# A nanobody against a response regulator receiver domain, trial by trial

The starting design was a 126-residue nanobody (VHH) modelled against a response regulator receiver domain-containing protein from Bacteroidota. All structures and effects on binding described here came from computational prediction, not from experiments.

Target sequence: MKKQIVVVEDNYSIRELIEYILEDYQIEVISFGTAGDFRNAMAGVNPDLYLLDIMLPDGNGVDLCQELKAEPASRETPIIMMSAHFDEGQVECGAEDFIAKPFDIDNLISRIEHQIA

Starting design: EVQLLESGGGEVQPGGSLRLSCAASGFTLSDYNSSWYRQAPGKQREWVSTIFNRGLLLYAESVKGRFTISRDNAKNTLYLQMSSLRAEDTAVYYCAAAKKIKTIAEDGFLPGFDYWGQGTLVTVKP

Here is the predicted structure of the unmutated complex.
């Protein structure tokens, strides 16, 4: 069974590229462009990892991370935060890892594989 | 010898159309991710569009719906069909090819660096 990752990222091209690349690694991607769309769907998804952008058009990904860590169903699921600046990724929300933009795609893949292997 | 050679630039009125071409020699373009970039005077070079080797098409938000990227494998040529042109589209347009897109940035992709063309100037009149 394929591993599944949820991506919350407002840039359509970044979402599509992540999905395109992860296909080569047998990883299914479910993606959302806003915090609101993710919140509306989160009870219906049970991924192996969450990849959350901190900067979202309708909120802050740190809040999403905290919500996921507060819920028993998602508390143990790894979260990687994506940030525009390195110091944004230093906010404590319980995430297992962070990656600052700009980032190498190979680095993202390595961090994902580390969390879900 | 490896070469990317752009053509099709020129002056156009607002709302007009142009088709840019990029002929590749010395390598097979369809084995690469093929991109258009542009650079306006005094600005950093910015990504416009990419056709990936497996067929995914991506566009910068500023050109989505107005520009269409395509590739003719028989002619080993990349195209950019530009329509509804605006003054802010004035720039030197470059084609580029990379085996791999290596980096994701906040608002798009950083440039690929395997091969670059010399550029073709597009001027949209005020």

Residues are numbered sequentially along each chain, without an antibody numbering scheme. The binder's CDR2 loop lay along the target helix running from Y12 to D24. Binder F52, L56 and L58 covered target S13, E16, L17 and Y20, while binder R54 reached target E23 and D24. Next to this, CDR3 residues K102 and I104 made backbone-to-backbone hydrogen bonds with target I105 and F103, respectively.

Each trial was made from, and compared with, the best design so far, called the parent sequence.

## 1. L110I

Binder L110, in CDR3, rested against target P102. With isoleucine there, the design ranked about the same, and the parent sequence was kept. I110 made no lasting contact with the target, which suggested that the leucine's contact had contributed little.

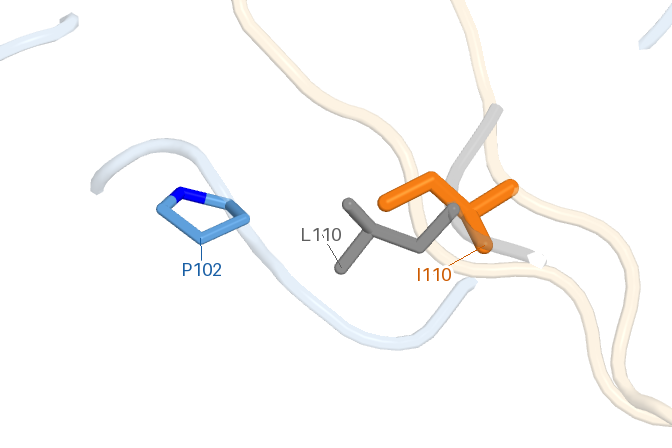
L110I beside target P102, with the old side chain in gray, the new one in orange and target residues in blue. In every panel, a dashed line is a polar contact in that particular model; some don't hold up in repeat predictions, and the text doesn't count them.

## 2. F109G

This substitution removed a CDR3 aromatic ring that lay against target L17. The ranking hardly moved, so the parent sequence stayed. G109 had no steady contact, binder L110 left target P102, and binder R54 lost one hydrogen bond to target Y20. New packing between binder I101 and target I105 may have compensated.

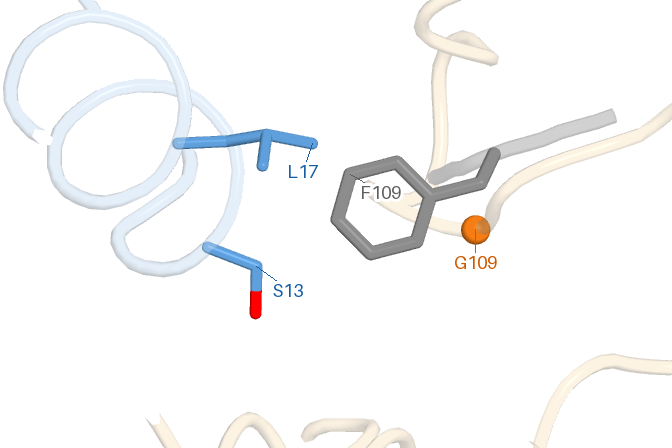
F109G with target S13 and L17.

## 3. S34A+N53P

Binder S34, in CDR1, had no steady target contact, while N53, in CDR2, hydrogen-bonded to target Y20. The pair ranked better and became the parent sequence.

A34 still had no partner, and P53 only grazed target Y20. Binder R54 lost one hydrogen bond to that tyrosine, while binder I101 gained packing against target L17. Proline restricts the backbone and may have steadied CDR2, but neither substitution was tested alone.

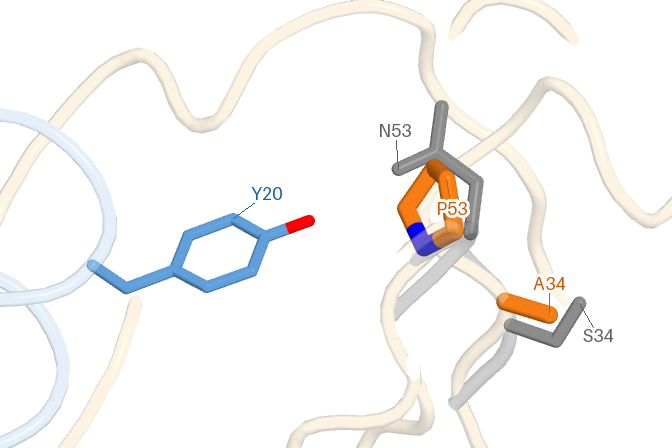
S34A+N53P with target Y20.

## 4. R54V+T103R

Binder R54 packed against and hydrogen-bonded to target Y20, and formed salt bridges with target E23 and D24. Binder T103, in CDR3, touched target P102 and F103. Replacing both gave a design that ranked worse and was dropped.

V54 kept only the packing on target Y20, while R103 lay against target F103 and formed a salt bridge with target D104. That new bridge may have failed to repay the polar contacts lost at position 54, although either substitution could have been costly.

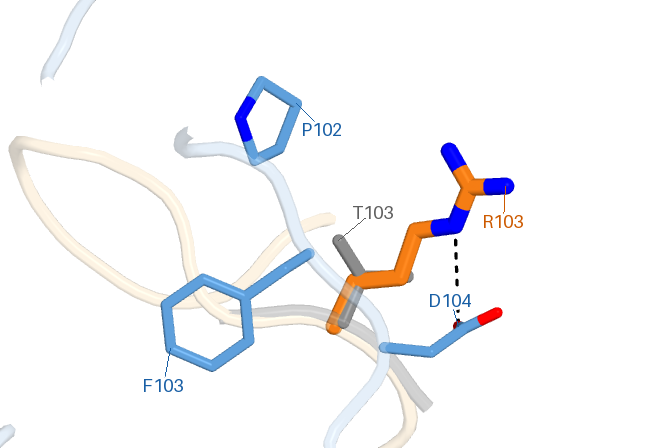
T103R with target P102, F103 and D104.

## 5. A105L

Binder A105, in CDR3, lightly brushed target I14 and P102. Leucine ranked better and was carried forward. It made similarly faint contacts, now including target K101, and the backbone of binder D107 gained a hydrogen bond to target N11. With so little direct packing, the benefit may have come from a shift in the loop.

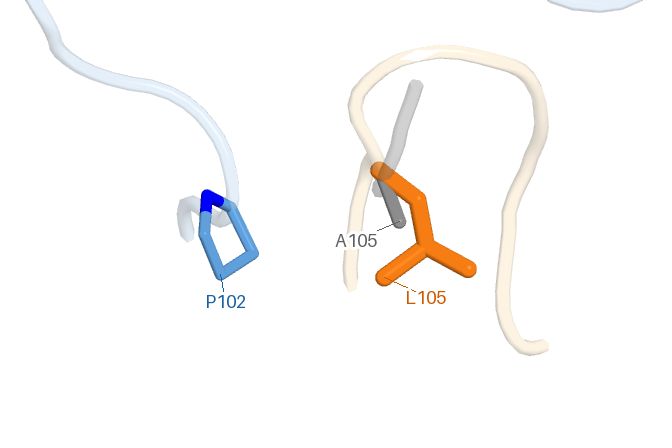
A105L beside target P102.

## 6. P111L

Binder P111 sat in CDR3 without a steady target contact. The leucine variant ranked better and became the parent sequence. L111 had no target partner either, but binder I101 now packed against target Y20. Removing proline's backbone constraint may have let CDR3 settle differently, one way for a residue outside an interface to influence it.

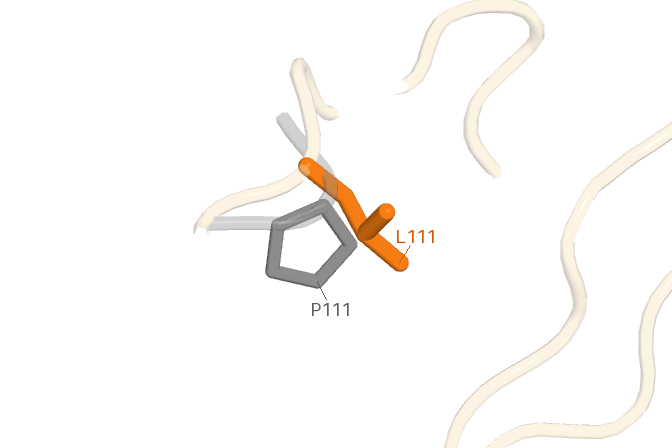
P111L, with no target residue close enough to be drawn.

## 7. R54T+K102S

Binder R54 engaged target Y20, E23 and D24, while binder K102 paired its backbone with that of target I105. This variant ranked far worse and was discarded.

S102 preserved the backbone bond, which needs no particular side chain. T54 still packed on target Y20 but lost the hydrogen bonds and salt bridges, and the contacts gained by binder D107 and I101 in trials 5 and 6 disappeared. The short, neutral threonine was the likelier cause, though it was not tested alone.

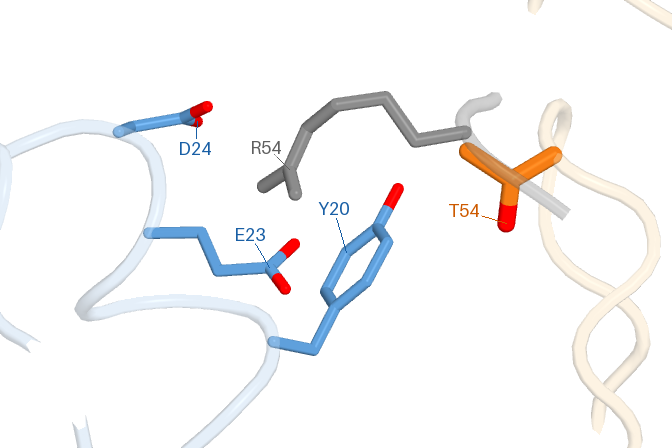
R54T with target Y20, E23 and D24.

## 8. L56T+L58I

Both CDR2 leucines lay on the target helix, L56 against target E16, L17 and Y20, and L58 against target S13 and E16. The design ranked far worse, leaving the parent sequence in place.

The binder could not be positioned reliably, so its new contacts were unknown. Threonine and isoleucine both branch next to the backbone and may have fitted the helix less well than leucine, but that inference rested on chemistry alone.

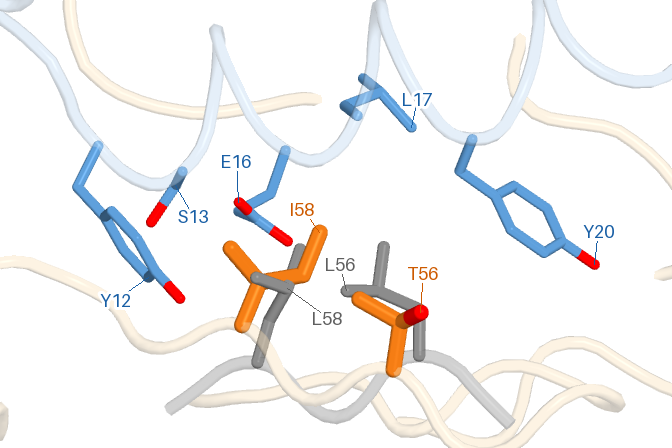
L56T+L58I with target Y12, S13, E16, L17 and Y20.

## 9. I104F+E106M

In CDR3, I104 nestled among target I14, F103 and I105 and shared a backbone hydrogen bond with target F103. Binder E106 touched target A84. The double substitution ranked worse and was not kept.

F104 retained only the contact with target I14, and M106 merely skimmed target N11. The bulky ring may have fitted poorly and pulled the backbones apart, although a cost from methionine could not be excluded.

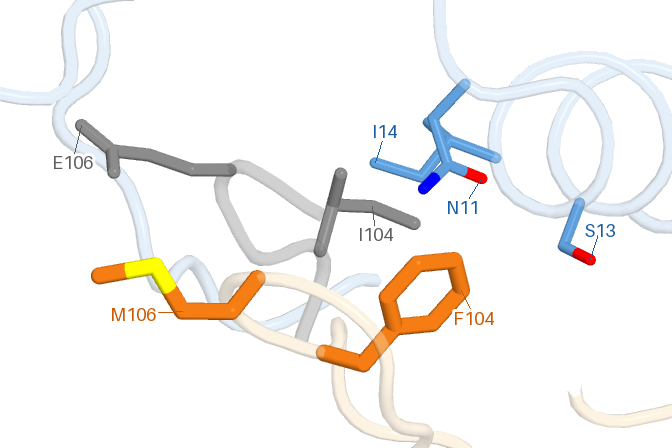
I104F+E106M with target N11, S13 and I14, the old binder laid onto the new pose.

## 10. R54I+E106L

Two charged binder residues became hydrophobic: R54, which met target Y20, E23 and D24, and E106, which met target A84. The result ranked far worse and was set aside.

L106 packed against target A84 and K101, whereas I54 kept only packing on target Y20. As in trials 4 and 7, a neutral residue at position 54 accompanied a drop, suggesting that the acidic end of the target helix favored a positive partner.

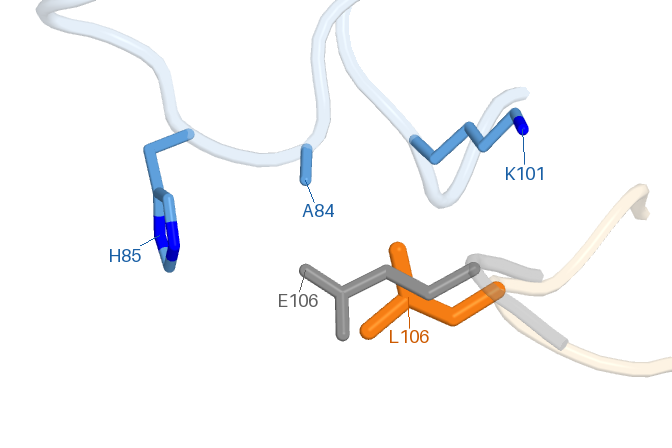
E106L with target A84, H85 and K101.

## 11. L57I

Binder L57, in CDR2, had no steady target contact despite lying between two interface leucines. Isoleucine ranked about level with the parent sequence and was not adopted. It made no lasting contact either, so this conservative exchange probably left the interface undisturbed.

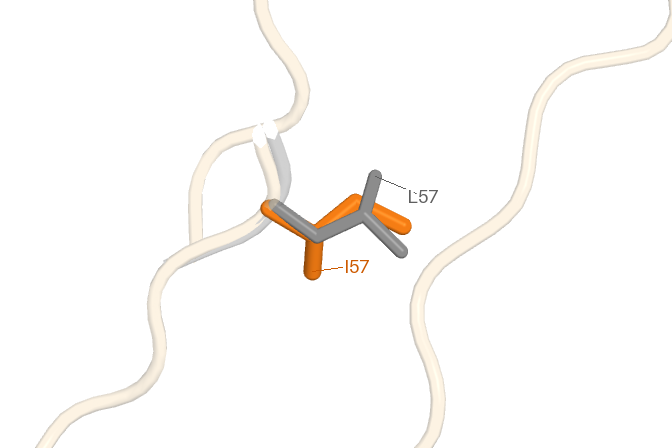
L57I, with no target residue near enough to be drawn.

## 12. F109G

Glycine was tried again in the current parent sequence, where binder F109 lay against target S13 and L17. The ranking was essentially unchanged, and the parent sequence stood.

The ring's contacts vanished. Binder L58 and I104 moved onto target L17 as binder I101 left it, and binder I104 lost target I14. Other hydrophobic residues apparently could cover for the ring.

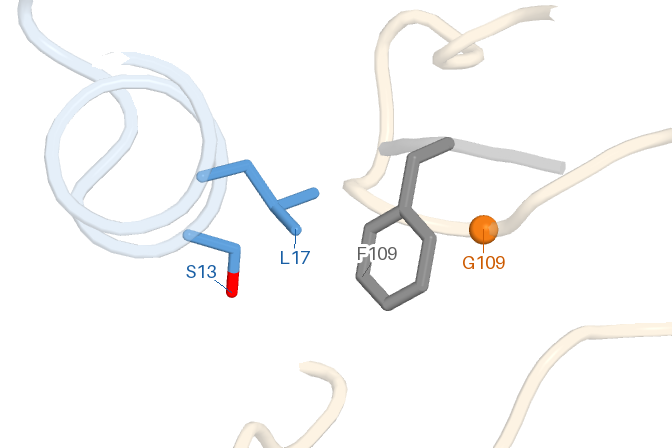
F109G beside target S13 and L17.

## 13. K100E+L105S

Both CDR3 residues made only glancing contacts, K100 with target D106 and L105 with target I14, K101 and P102. The pair ranked about the same and was not carried forward.

E100 had no steady partner, while S105 brushed the same residues as leucine had. Binder I101 and I104 gained packing on target I105 and I18, respectively. Neither the lysine's charge nor the leucine's bulk seemed essential here.

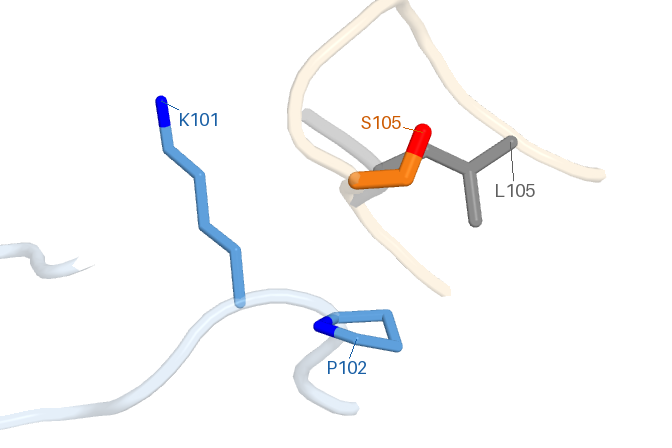
L105S with target K101 and P102.

## 14. L56N

Binder L56 packed against target E16, L17 and Y20. Asparagine, similar in size but polar, ranked far worse and was rejected.

N56 kept only target Y20, and the backbone of binder R54 lost its hydrogen bond to that residue. This single substitution tied the drop directly to position 56. An amide is costly to bury without hydrogen-bond partners, so it probably suited this largely nonpolar patch poorly.

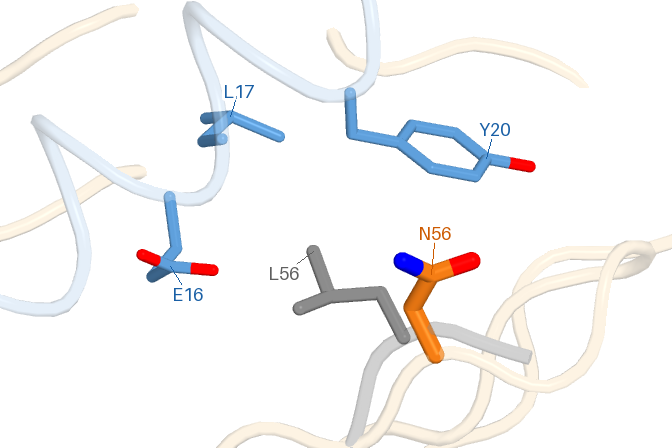
L56N with target E16, L17 and Y20.

## 15. L105A+F109G

Binder L105, which grazed target I14, K101 and P102, returned to alanine, and binder F109, against target S13 and L17, became glycine. Together they ranked better, giving a new parent sequence.

A105 brushed target I14 and P102, and G109 had no steady contact. Binder L58 and I104 again took up target L17, and framework W47 packed on target S13. F109G alone had been neutral and leucine had earlier beaten alanine, so the preference at position 105 appeared to depend on the surrounding loop. The contacts did not clearly explain the gain.

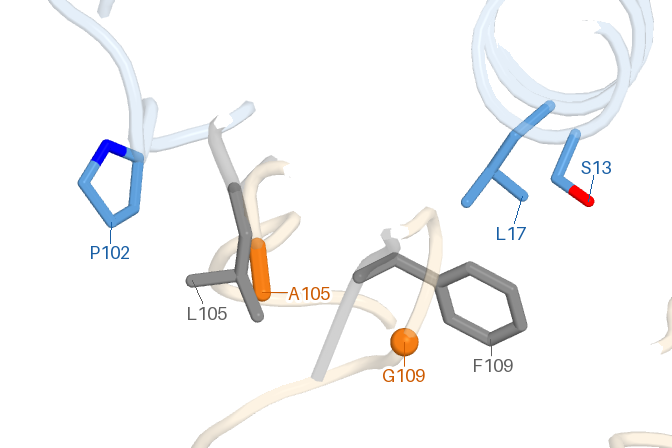
L105A+F109G with target S13, L17 and P102.

## 16. T103L+G108Y

In CDR3, T103 rested on target P102, and G108 lay just within reach of target S13, I14 and L17. With both enlarged, the design ranked far worse and was dropped.

L103 switched to target F103, and Y108 packed on target I14. Binder W47, I101 and E106 lost contacts with target S13, Y20 and N11, respectively. Added bulk or the loss of glycine's flexibility may have displaced the loop, but the two substitutions could not be separated.

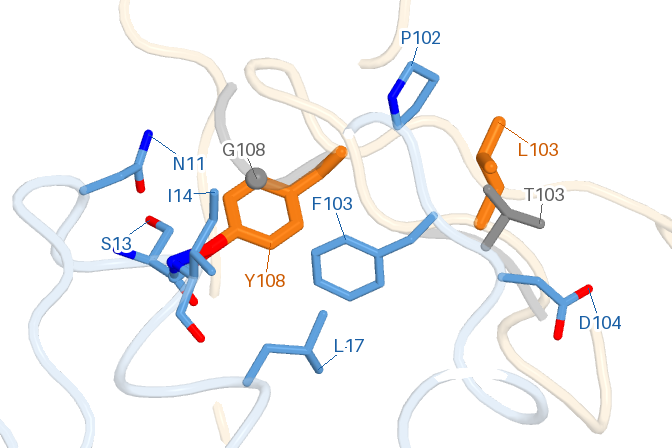
T103L+G108Y with target N11, S13, I14, L17, P102, F103 and D104.

## 17. A105Y

The restored binder A105 made faint contact with target I14 and P102. Tyrosine ranked worse, so alanine stayed. Y105 packed against target P102 and binder I104 reached target I21, but binder W47 left target S13. Since leucine had once helped here, size alone was an unlikely explanation, and the rigid ring may have been harder to accommodate.

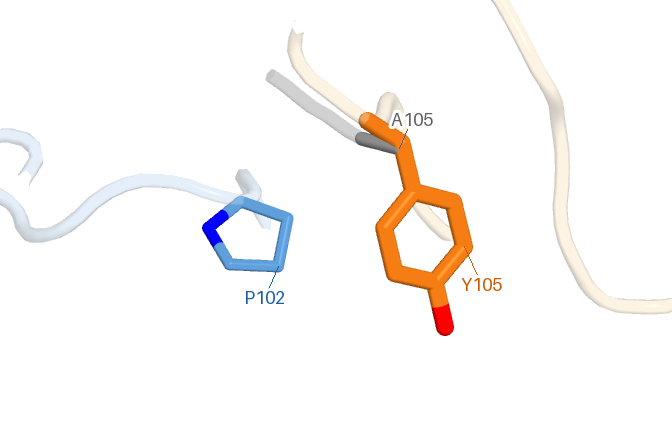
A105Y beside target P102.

## 18. R54K+K100E

Binder R54 held target Y20, E23 and D24, and binder K100 now formed a salt bridge with target D106. The variant ranked on a par with the parent sequence, which was retained.

E100 lost its bridge. K54 gave up target E23 and the bond to the backbone of target Y20, but kept its other contacts with that tyrosine and the salt bridge to target D24. Unlike the neutral replacements, lysine preserved the positive charge, probably the feature that mattered most.

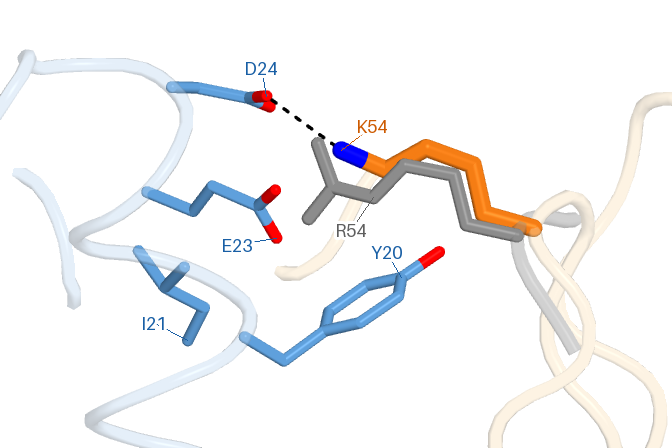
R54K with target Y20, I21, E23 and D24.

## The best design and what the target wants

The best design came from trial 15. It carried S34A+N53P+F109G+P111L, ranked far better than the start and had a confidently predicted interface.

Final design: EVQLLESGGGEVQPGGSLRLSCAASGFTLSDYNASWYRQAPGKQREWVSTIFPRGLLLYAESVKGRFTISRDNAKNTLYLQMSSLRAEDTAVYYCAAAKKIKTIAEDGGLLGFDYWGQGTLVTVKP

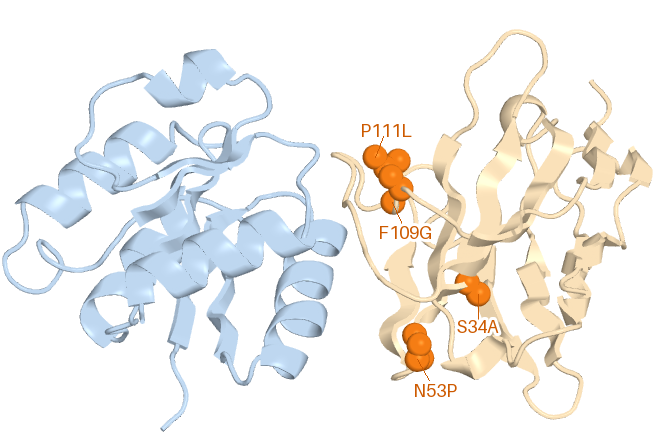
The final complex, with the target in pale blue, the binder in pale orange and side chains that differ from the start as orange spheres.

Along the target helix, the predictions favored hydrophobic cover with a positive charge at one end. Binder W47, F52, L56 and L58 covered target S13, E16, L17 and Y20, with the clearest evidence for leucine at position 56. At binder position 54, they favored arginine or lysine facing the acidic patch at target E23 and D24, although every trial there included a second substitution.

In CDR3, the favored design paired the backbones of K102 and I104 with target I105 and F103, and used the aliphatic side chains of I101, I104 and L110 for packing. The predictions also favored small residues together at binder positions 105 and 109, leucine at 111, and A34 with P53, none of which made much direct contact. The salt bridge from binder K100 appeared dispensable.

The predictions disfavored a polar residue at binder position 56 and tyrosine at 105. Less certainly, because these came in paired substitutions, they also argued against a short neutral residue at 54, an aromatic ring at 104 and added bulk at 103 and 108.